The target was a NUDIX domain-containing protein.

Target sequence: MRLARAINLGDIVDTIRKTIKARTWKDGKEIRPKDQILPVNQVYAWLFTHDNKIAIVSKDGRKWQLPGGKPNKHETYLQTIVREVAEETGINTDSISSQYKFFGYYDILETDNLKNDDEYLQLRVSLKLNKNADEYILHQQNEDEEQIQEEQIRYAKFVTVDELTQHIPWASESAELQAAIQSQINFPVPH

Starting minibinder sequence: MQTRAETAYDNARAEFMARGDKEKAEKLLEKKEKADEDDEEFVALYEAIVPGGFSDEDYDKLLD

The predicted pose of the binder on its target:
């Protein structure tokens, strides 16, 4: 008898679905021994202009995210951030790369429909830029549209903290946003 | 707000964490705990490594 009585088509991996089971913010000063052995699969940056606008990027001008991504082979996480920021926003931060501040990370537990768990970290860094937003020339849509790939970041802009809710709703109400602000913006905390 | 020394130590620890190198991350934390608040020598070394240094060997110098 075939295993067909016990097999459904979901076991034939072309339908693997992944869901985030837990996504936990951790302050960068709190490094736990377990977290030190988990792989880092992505890093993202909060770039604050001198006038406290935040850089966000998009592939399609509709779904927005922070600049960042996956490390290349043999890259440090700061090398990854410098590269991704330049590619996605057009801002060269190489000469000030030591001024990025690691301020926190997510511990992400992901599971698939076959109950396989994967746990990894995503790092967050911040940088205070020395110019106001209107002094930067940001990456816009590539000019040669015949060579544009759909997977590439094609748009960048600066938004205020208040506007962030419209573009990245999950970030605007998170401990991450508060930590990012505290890492670079020095003003009294209201009560 | 973090000092430059705190930033350099925390960034270096995050790199060892990213490599999965628990022992080096712990050594760096111990070094930070014994360091002076401004630790100008560590800051200078870190700031020299990051703009131009892209290798594991460069970061390992921070443990000395």
């Amino acid at each position: 008898m075939r295993l067909a009585r016990a097999i459904n088509l979901g076991d034939i991996v072309d339908t693997i679905r992944k869901t985030i089971k837990a996504r936990t913010w951790k302050d960068g000063k709190e490094i736990r021994p377990k977290d030190q052995i988990l792989p880092v699969n992505q890093v993202y940056a909060w770039l604050f202009t001198h006038d406290n606008k935040i850089a966000i990027v998009s592939k399609d001008g509709r779904k927005w995210q922070l600049p960042g991504g996956k490390p290349n082979k043999h890259e440090t996480y700061l090398q990854t951030i410098v590269r991704e920021v330049a590619e996605e926003t057009g801002i060269n931060t190489d000469s000030i790369s030591s001024q990025y501040k690691f301020f926190g990370y997510y511990d992400i537990l992901e599971t698939d429909n076959l109950k396989n768990d994967d746990e990894y970290l995503q790092l967050r860094v911040s940088l205070k830029l020395n110019k106001n937003a209107d002094e930067y020339i940001l990456h816009q849509q590539n000019e040669d549209e015949e060579q544009i790939q759909e997977e590439q970041i094609r748009y960048a802009k600066f938004v205020t903290v208040d506007e962030l809710t419209q573009h990245i709703p999950w970030a605007s109400e998170s401990a991450e946003l508060q930590a990012a602000i505290q890492s670079q913006i020095n003003f009294p905390v209201p009560h | 707000m973090q000092t430059r020394a705190e930033t350099a130590y925390d960034n270096a620890r995050a790199e060892f964490m990213a490599r999965g190198d628990k022992e080096k991350a712990e050594k760096l934390l111990e070094k930070k705990e014994k360091a002076d608040e401004d630790d100008e020598e560590f800051v200078a070394l870190y700031e020299a490594i990051v703009p131009g240094g892209f290798s594991d060997e460069d970061y390992d110098k921070l443990l000395d």

All structures and outcomes below were predicted, and none was measured.

The first mutant carried p.Tyr46Leu, and the bottom line was far poorer predicted binding than for the starting design, the initial reference. In helix 3 of the binder, Tyr46 had only grazed target Leu78 and Ser98, yet with leucine the binder could not be placed reliably. Such marginal contacts did not explain the loss; the aromatic ring may have supported the binder's own fold.

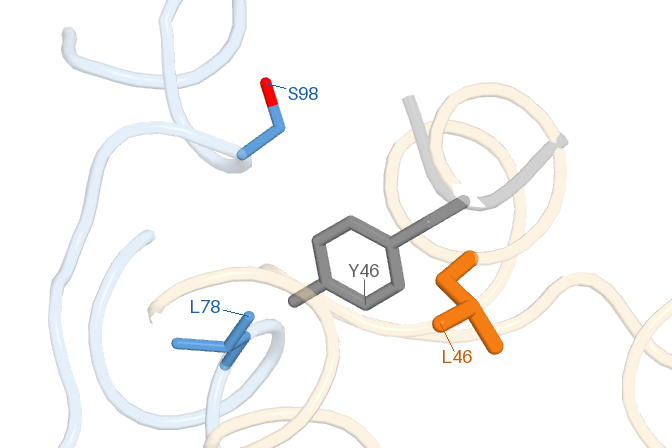
The p.Tyr46Leu swap overlaid on the reference pose near target Leu78 and Ser98, with the old side chain gray, the new one orange and target residues blue. These views use one predicted model apiece and draw its polar contacts as dashes; the text follows the consensus of the predictions, so the two can differ.

Grafting p.Glu15Gln onto the reference loosened its predicted grip on the target. Binder Glu15, in helix 1, had rested against target Thr76 and Tyr77 and hydrogen-bonded to the Tyr77 backbone, whereas the mutant had no dependable binding mode. Since glutamine is similar in size, the charged carboxylate was probably the better partner for that backbone.

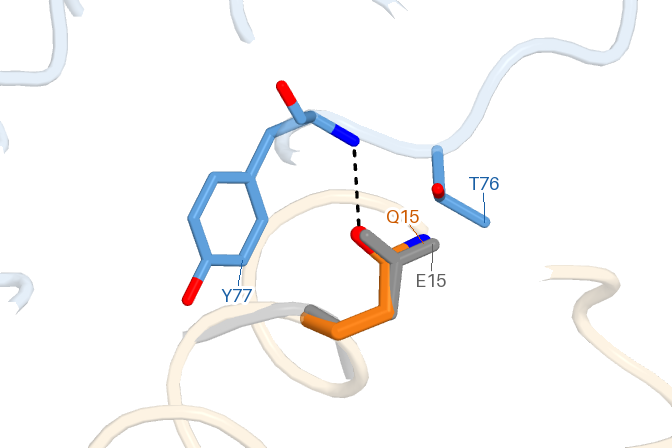
The p.Glu15Gln swap beside target Thr76 and Tyr77.

With p.Asp10Asn, the binder was expected to bind more tightly, and this mutant became the reference. Both side chains, in helix 1, only brushed target Lys29 and Phe102, while binder Gln2 gained a hydrogen bond to the Phe102 backbone. Any benefit of removing the charge therefore appeared indirect.

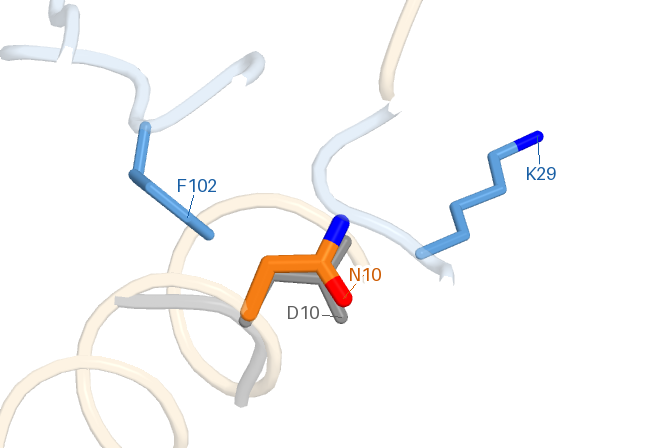
The p.Asp10Asn swap with target Lys29 and Phe102.

The p.Arg13Lys + p.Glu47Lys mutant lost much of its predicted affinity. Binder Arg13, in helix 1, had hydrogen-bonded to the backbone of target Gly28, and binder Glu47, in helix 3, had lain against target Ser98. No credible complex emerged after the swaps, and the loss of arginine's reach could not be separated from the charge reversal at position 47.

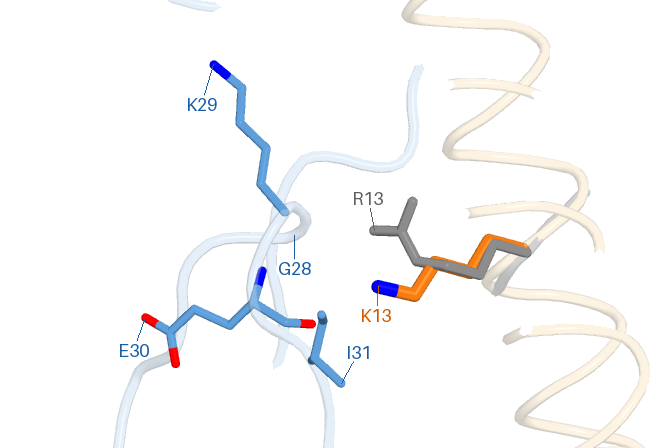
The p.Arg13Lys swap overlaid on the reference pose near target Gly28, Lys29, Glu30 and Ile31.

For p.Met17Arg + p.Gly53Ala, binding was predicted to deteriorate sharply. Binder Met17, in helix 1, had skimmed target Arg32 and Leu38, and binder Gly53, in a loop, had skimmed target Gln79. The mutant's position on the target was uncertain. A positive charge near Arg32 or a less flexible loop might have been responsible.

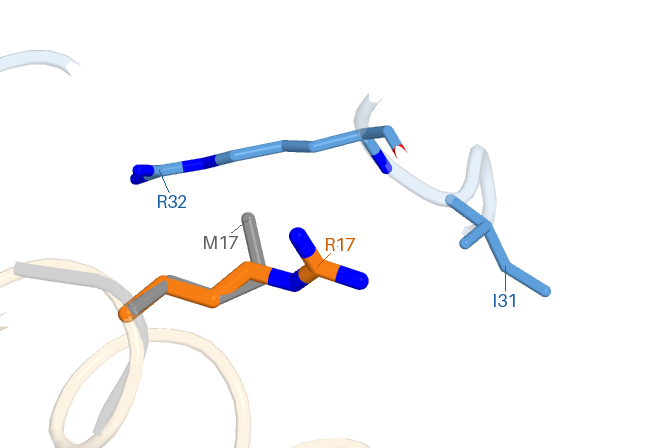
The p.Met17Arg swap overlaid on the reference pose near target Ile31 and Arg32.

The bottom line on p.Ala14Val + p.Val50Ser was little change in predicted binding, so the reference stayed. In helix 1, binder Val14 kept alanine's contacts with target Tyr77 and Phe102 and added Leu123. In helix 3, binder Val50 had sat against target Ser97 and Ser98, but serine scarcely reached Ser97. Elsewhere, packing appeared at target Leu78 and Leu121, while the bond to Gly28 and packing at Lys34 disappeared. Gains and losses may have cancelled.

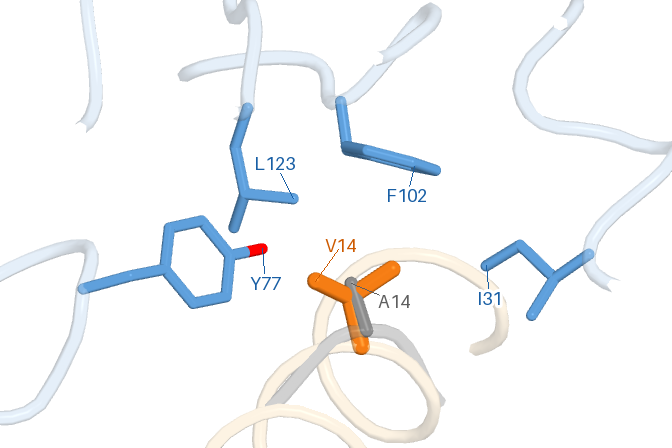
The p.Ala14Val swap among target Ile31, Tyr77, Phe102 and Leu123.

Grafting p.Gln2Leu + p.Lys22Glu onto the reference greatly loosened its modelled grip. Binder Gln2, in the N-terminal loop, had bonded to the backbone of target Phe102, and binder Lys22, in helix 2, had leaned on target Lys34 and Ile37. The mutant found no convincing placement. Leucine cannot form side-chain hydrogen bonds, and glutamate reversed a charge, so either could have contributed.

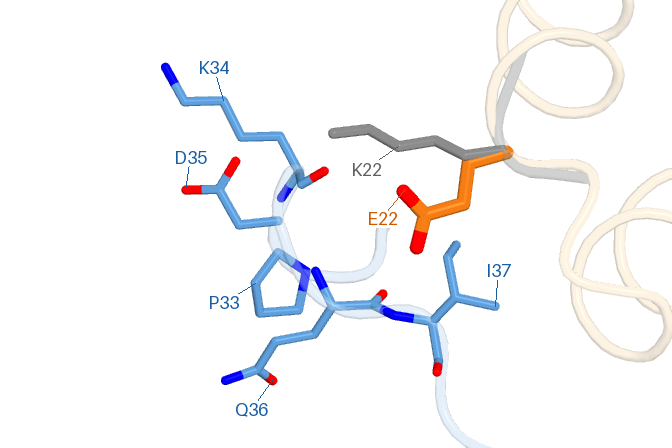
The p.Lys22Glu swap overlaid on the reference pose along target Pro33 to Ile37.

With p.Gln2Leu alone, the binder was expected to bind less tightly. Leucine met target Lys29, which apparently did not compensate for the lost hydrogen bond to target Phe102 in this design. The decline was smaller than for the preceding pair, suggesting that p.Lys22Glu had added harm of its own.

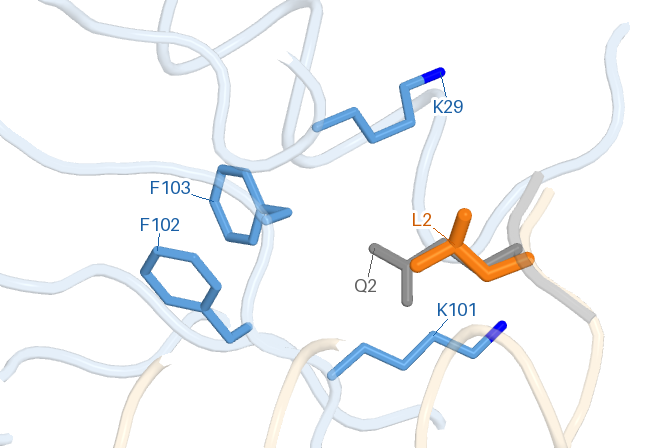
The p.Gln2Leu swap with target Lys29, Lys101, Phe102 and Phe103.

The p.Leu29Phe mutant gained predicted affinity and became the reference, retaining p.Asp10Asn. Binder Leu29, in helix 2, had made no lasting contact, whereas phenylalanine reached target Arg32. An aromatic face can lie favorably against arginine, and this plausibly outweighed the loss of binder Arg13's bond to target Gly28 and binder Lys22's packing against target Lys34.

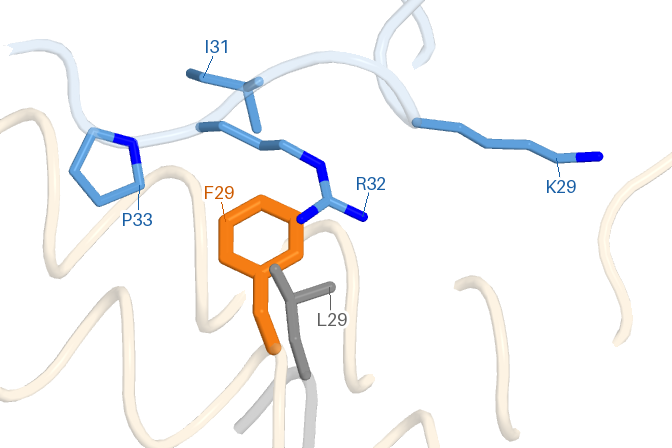
The p.Leu29Phe swap beside target Lys29, Ile31, Arg32 and Pro33.

For p.Gln2Asn + p.Glu26Asp, predicted binding persisted about unchanged, and the reference was kept. Each side chain became one carbon shorter and lost steady contact: binder position 2 gave up its bond to target Phe102, and position 26, in helix 2, its packing against target Pro33. Binder Met1, Met17 and Lys22 also lost interactions, so the contacts did not account for the neutral outcome.

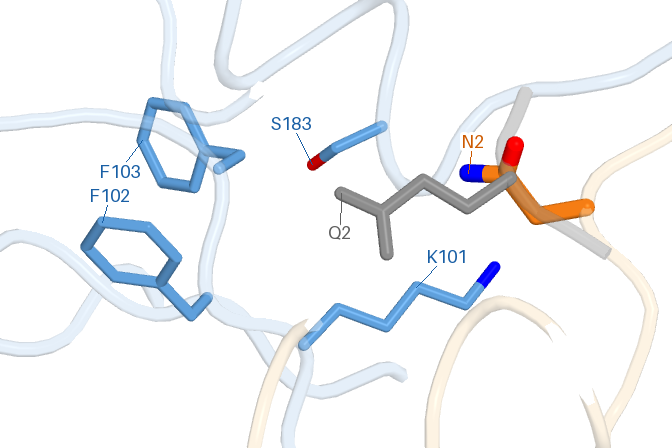
The p.Gln2Asn swap with target Lys101, Phe102, Phe103 and Ser183.

For p.Glu15Phe + p.Ala18Asn, the bottom line was much poorer computed binding. In helix 1, binder Phe15 still met target Thr76 but lost both the packing and the backbone hydrogen bond at Tyr77. Binder Asn18 retained alanine's contact with target Val40, and binder Phe54 gained one with target Gln79. The result agreed with a need for glutamate at position 15, although a polar amide beside Val40 may also have been costly.

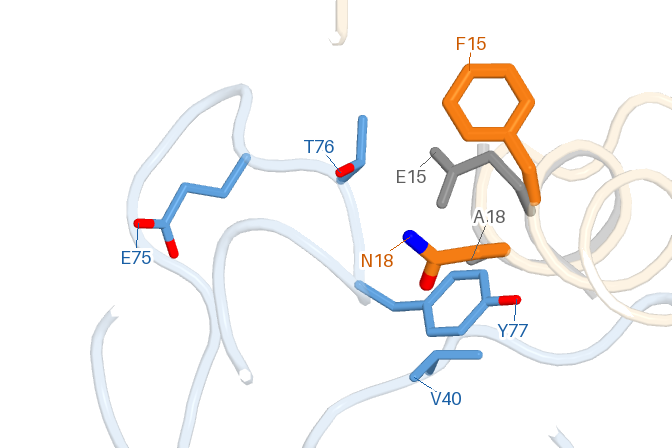
The p.Glu15Phe + p.Ala18Asn swaps near target Val40, Glu75, Thr76 and Tyr77.

Grafting p.Pro51Leu + p.Asp56Arg onto the reference improved its predicted grip, and both swaps were carried forward. Binder Pro51, in helix 3, had hardly reached target Asp94 and Ser97, whereas leucine settled against Ser98. In helix 4, binder Asp56 had lacked a steady partner, and arginine met target His74. Binder Val50 also gained packing against target Leu78, and the binder's Phe54 backbone bonded to target Gln79. Longer side chains and a more regular helix without proline may have helped, but neither swap was tested alone.

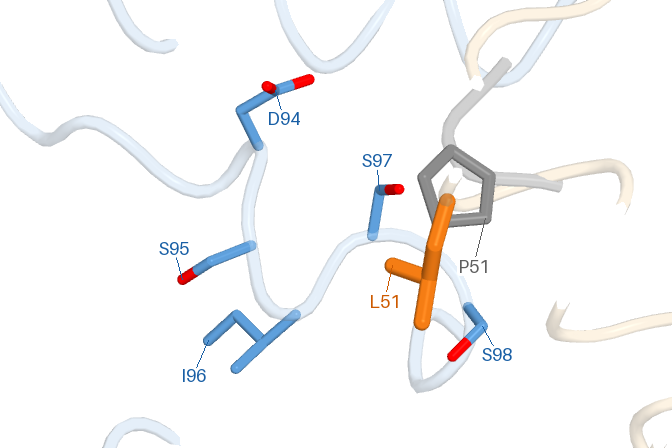
The p.Pro51Leu swap alongside target Asp94 to Ser98.

With p.Gln2Leu + p.Ala14Met, the binder was expected to bind more tightly, and the pair entered the reference. Binder Met14 kept target Tyr77 and Phe102 as partners and extended to Ile31 and Leu123, a hydrophobic cluster suited to a flexible, nonpolar chain. Binder Leu2 exchanged glutamine's packing at target Lys101 and bond to Phe102 for packing at Lys29 and a bond from its own backbone to Lys101. Binder Met17 also reached target Ile37. Methionine at position 14 seemed the likelier contributor, since p.Gln2Leu alone had been unfavorable, but that comparison used an earlier reference and left the credit unresolved.

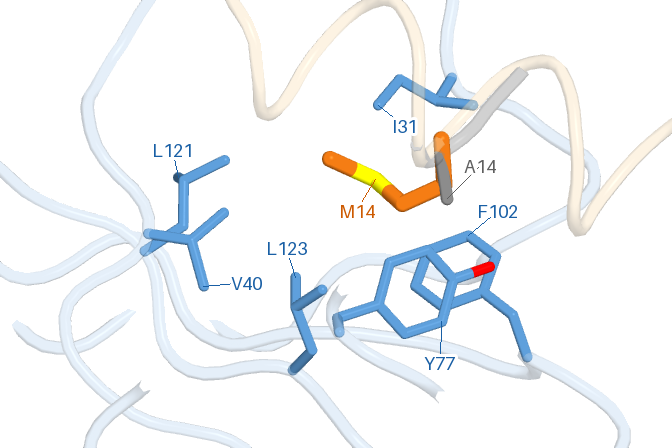
The p.Ala14Met swap among target Ile31, Val40, Tyr77, Phe102, Leu121 and Leu123.

The p.Met1Trp + p.Met17Arg mutant lost predicted affinity. At the binder's N-terminus, Met1 had lain against target Gln184 and Asn186, but tryptophan only grazed Lys101, Gln182 and Asn186. Binder Arg17 kept target Ile31 and Ile37, traded Pro33 for Asp35, and hydrogen-bonded to the backbones of Asp35 and Gln36. These bonds apparently failed to offset poorer terminal packing, a charge among nonpolar residues, or both.

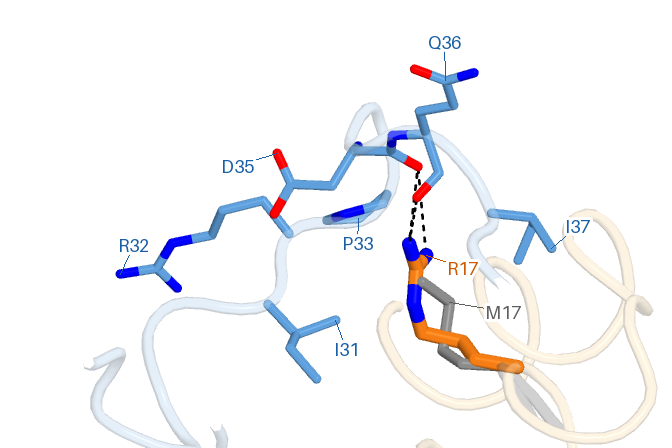
The p.Met17Arg swap with target Ile31, Arg32, Pro33, Asp35, Gln36 and Ile37.

For p.Met17Ala + p.Gly20Tyr, modelled binding deteriorated severely. Binder Met17 had nestled against target Ile31, Pro33 and Ile37, while binder Gly20, in a loop, had just brushed Ile37. No reliable arrangement was obtained for the mutant. Alanine probably removed useful hydrophobic packing, and tyrosine may have strained the turn, but their effects were not separated.

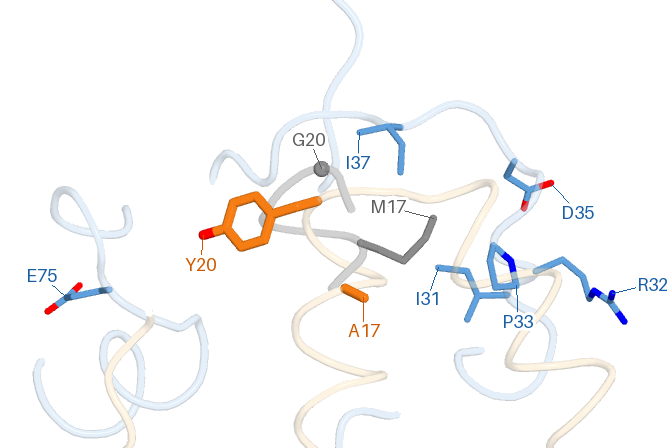
The p.Met17Ala + p.Gly20Tyr swaps overlaid on the reference pose near target Ile31, Arg32, Pro33, Asp35, Ile37 and Glu75.

The best design overall carried p.Gln2Leu + p.Asp10Asn + p.Ala14Met + p.Leu29Phe + p.Pro51Leu + p.Asp56Arg. It was predicted to bind far better than the starting design, with a confidently modelled interface.

Final sequence: MLTRAETAYNNARMEFMARGDKEKAEKLFEKKEKADEDDEEFVALYEAIVLGGFSREDYDKLLD

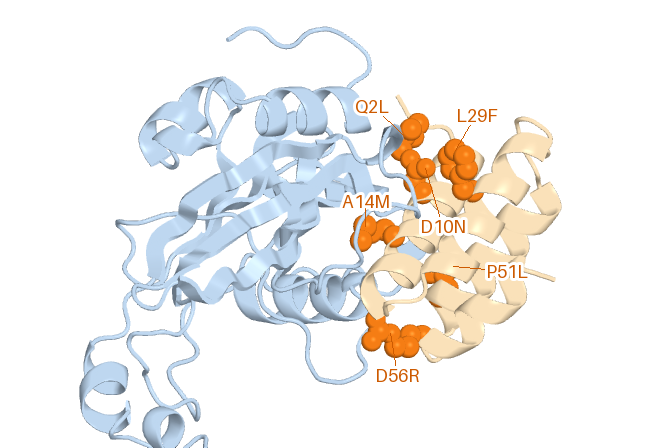
The final complex, with the target pale blue, the binder pale orange and side chains that differ from the start shown as orange spheres.

Taken together, the predictions favored a binder whose helix 1 combined polar anchors with hydrophobic packing around target Tyr77 and Phe102. Binder Asn11, which was never varied, hydrogen-bonded to target Tyr77, Tyr100 and Phe102, and binder Glu15 bonded to the Tyr77 backbone. The favored helix also had neutral asparagine at position 10, methionine at 14 reaching target Ile31 and Leu123, methionine at 17 against target Ile31, Pro33 and Ile37, and alanine at 18 beside target Val40. On the flanks, the predictions favored an aromatic ring at binder position 29 against target Arg32, lysine at 22 along the same target loop, and nonpolar side chains at 50 and 51 near target Ser98.

The predictions disfavored replacing binder Glu15 with glutamine or phenylalanine, or Tyr46 with leucine. Mutants that replaced binder Met17 or the loop glycines, or reversed the charge at position 22 or 47, also fared poorly, although each carried a second swap. Added contacts alone did not ensure better predicted binding, and a binder residue with little target contact was not necessarily safe to change.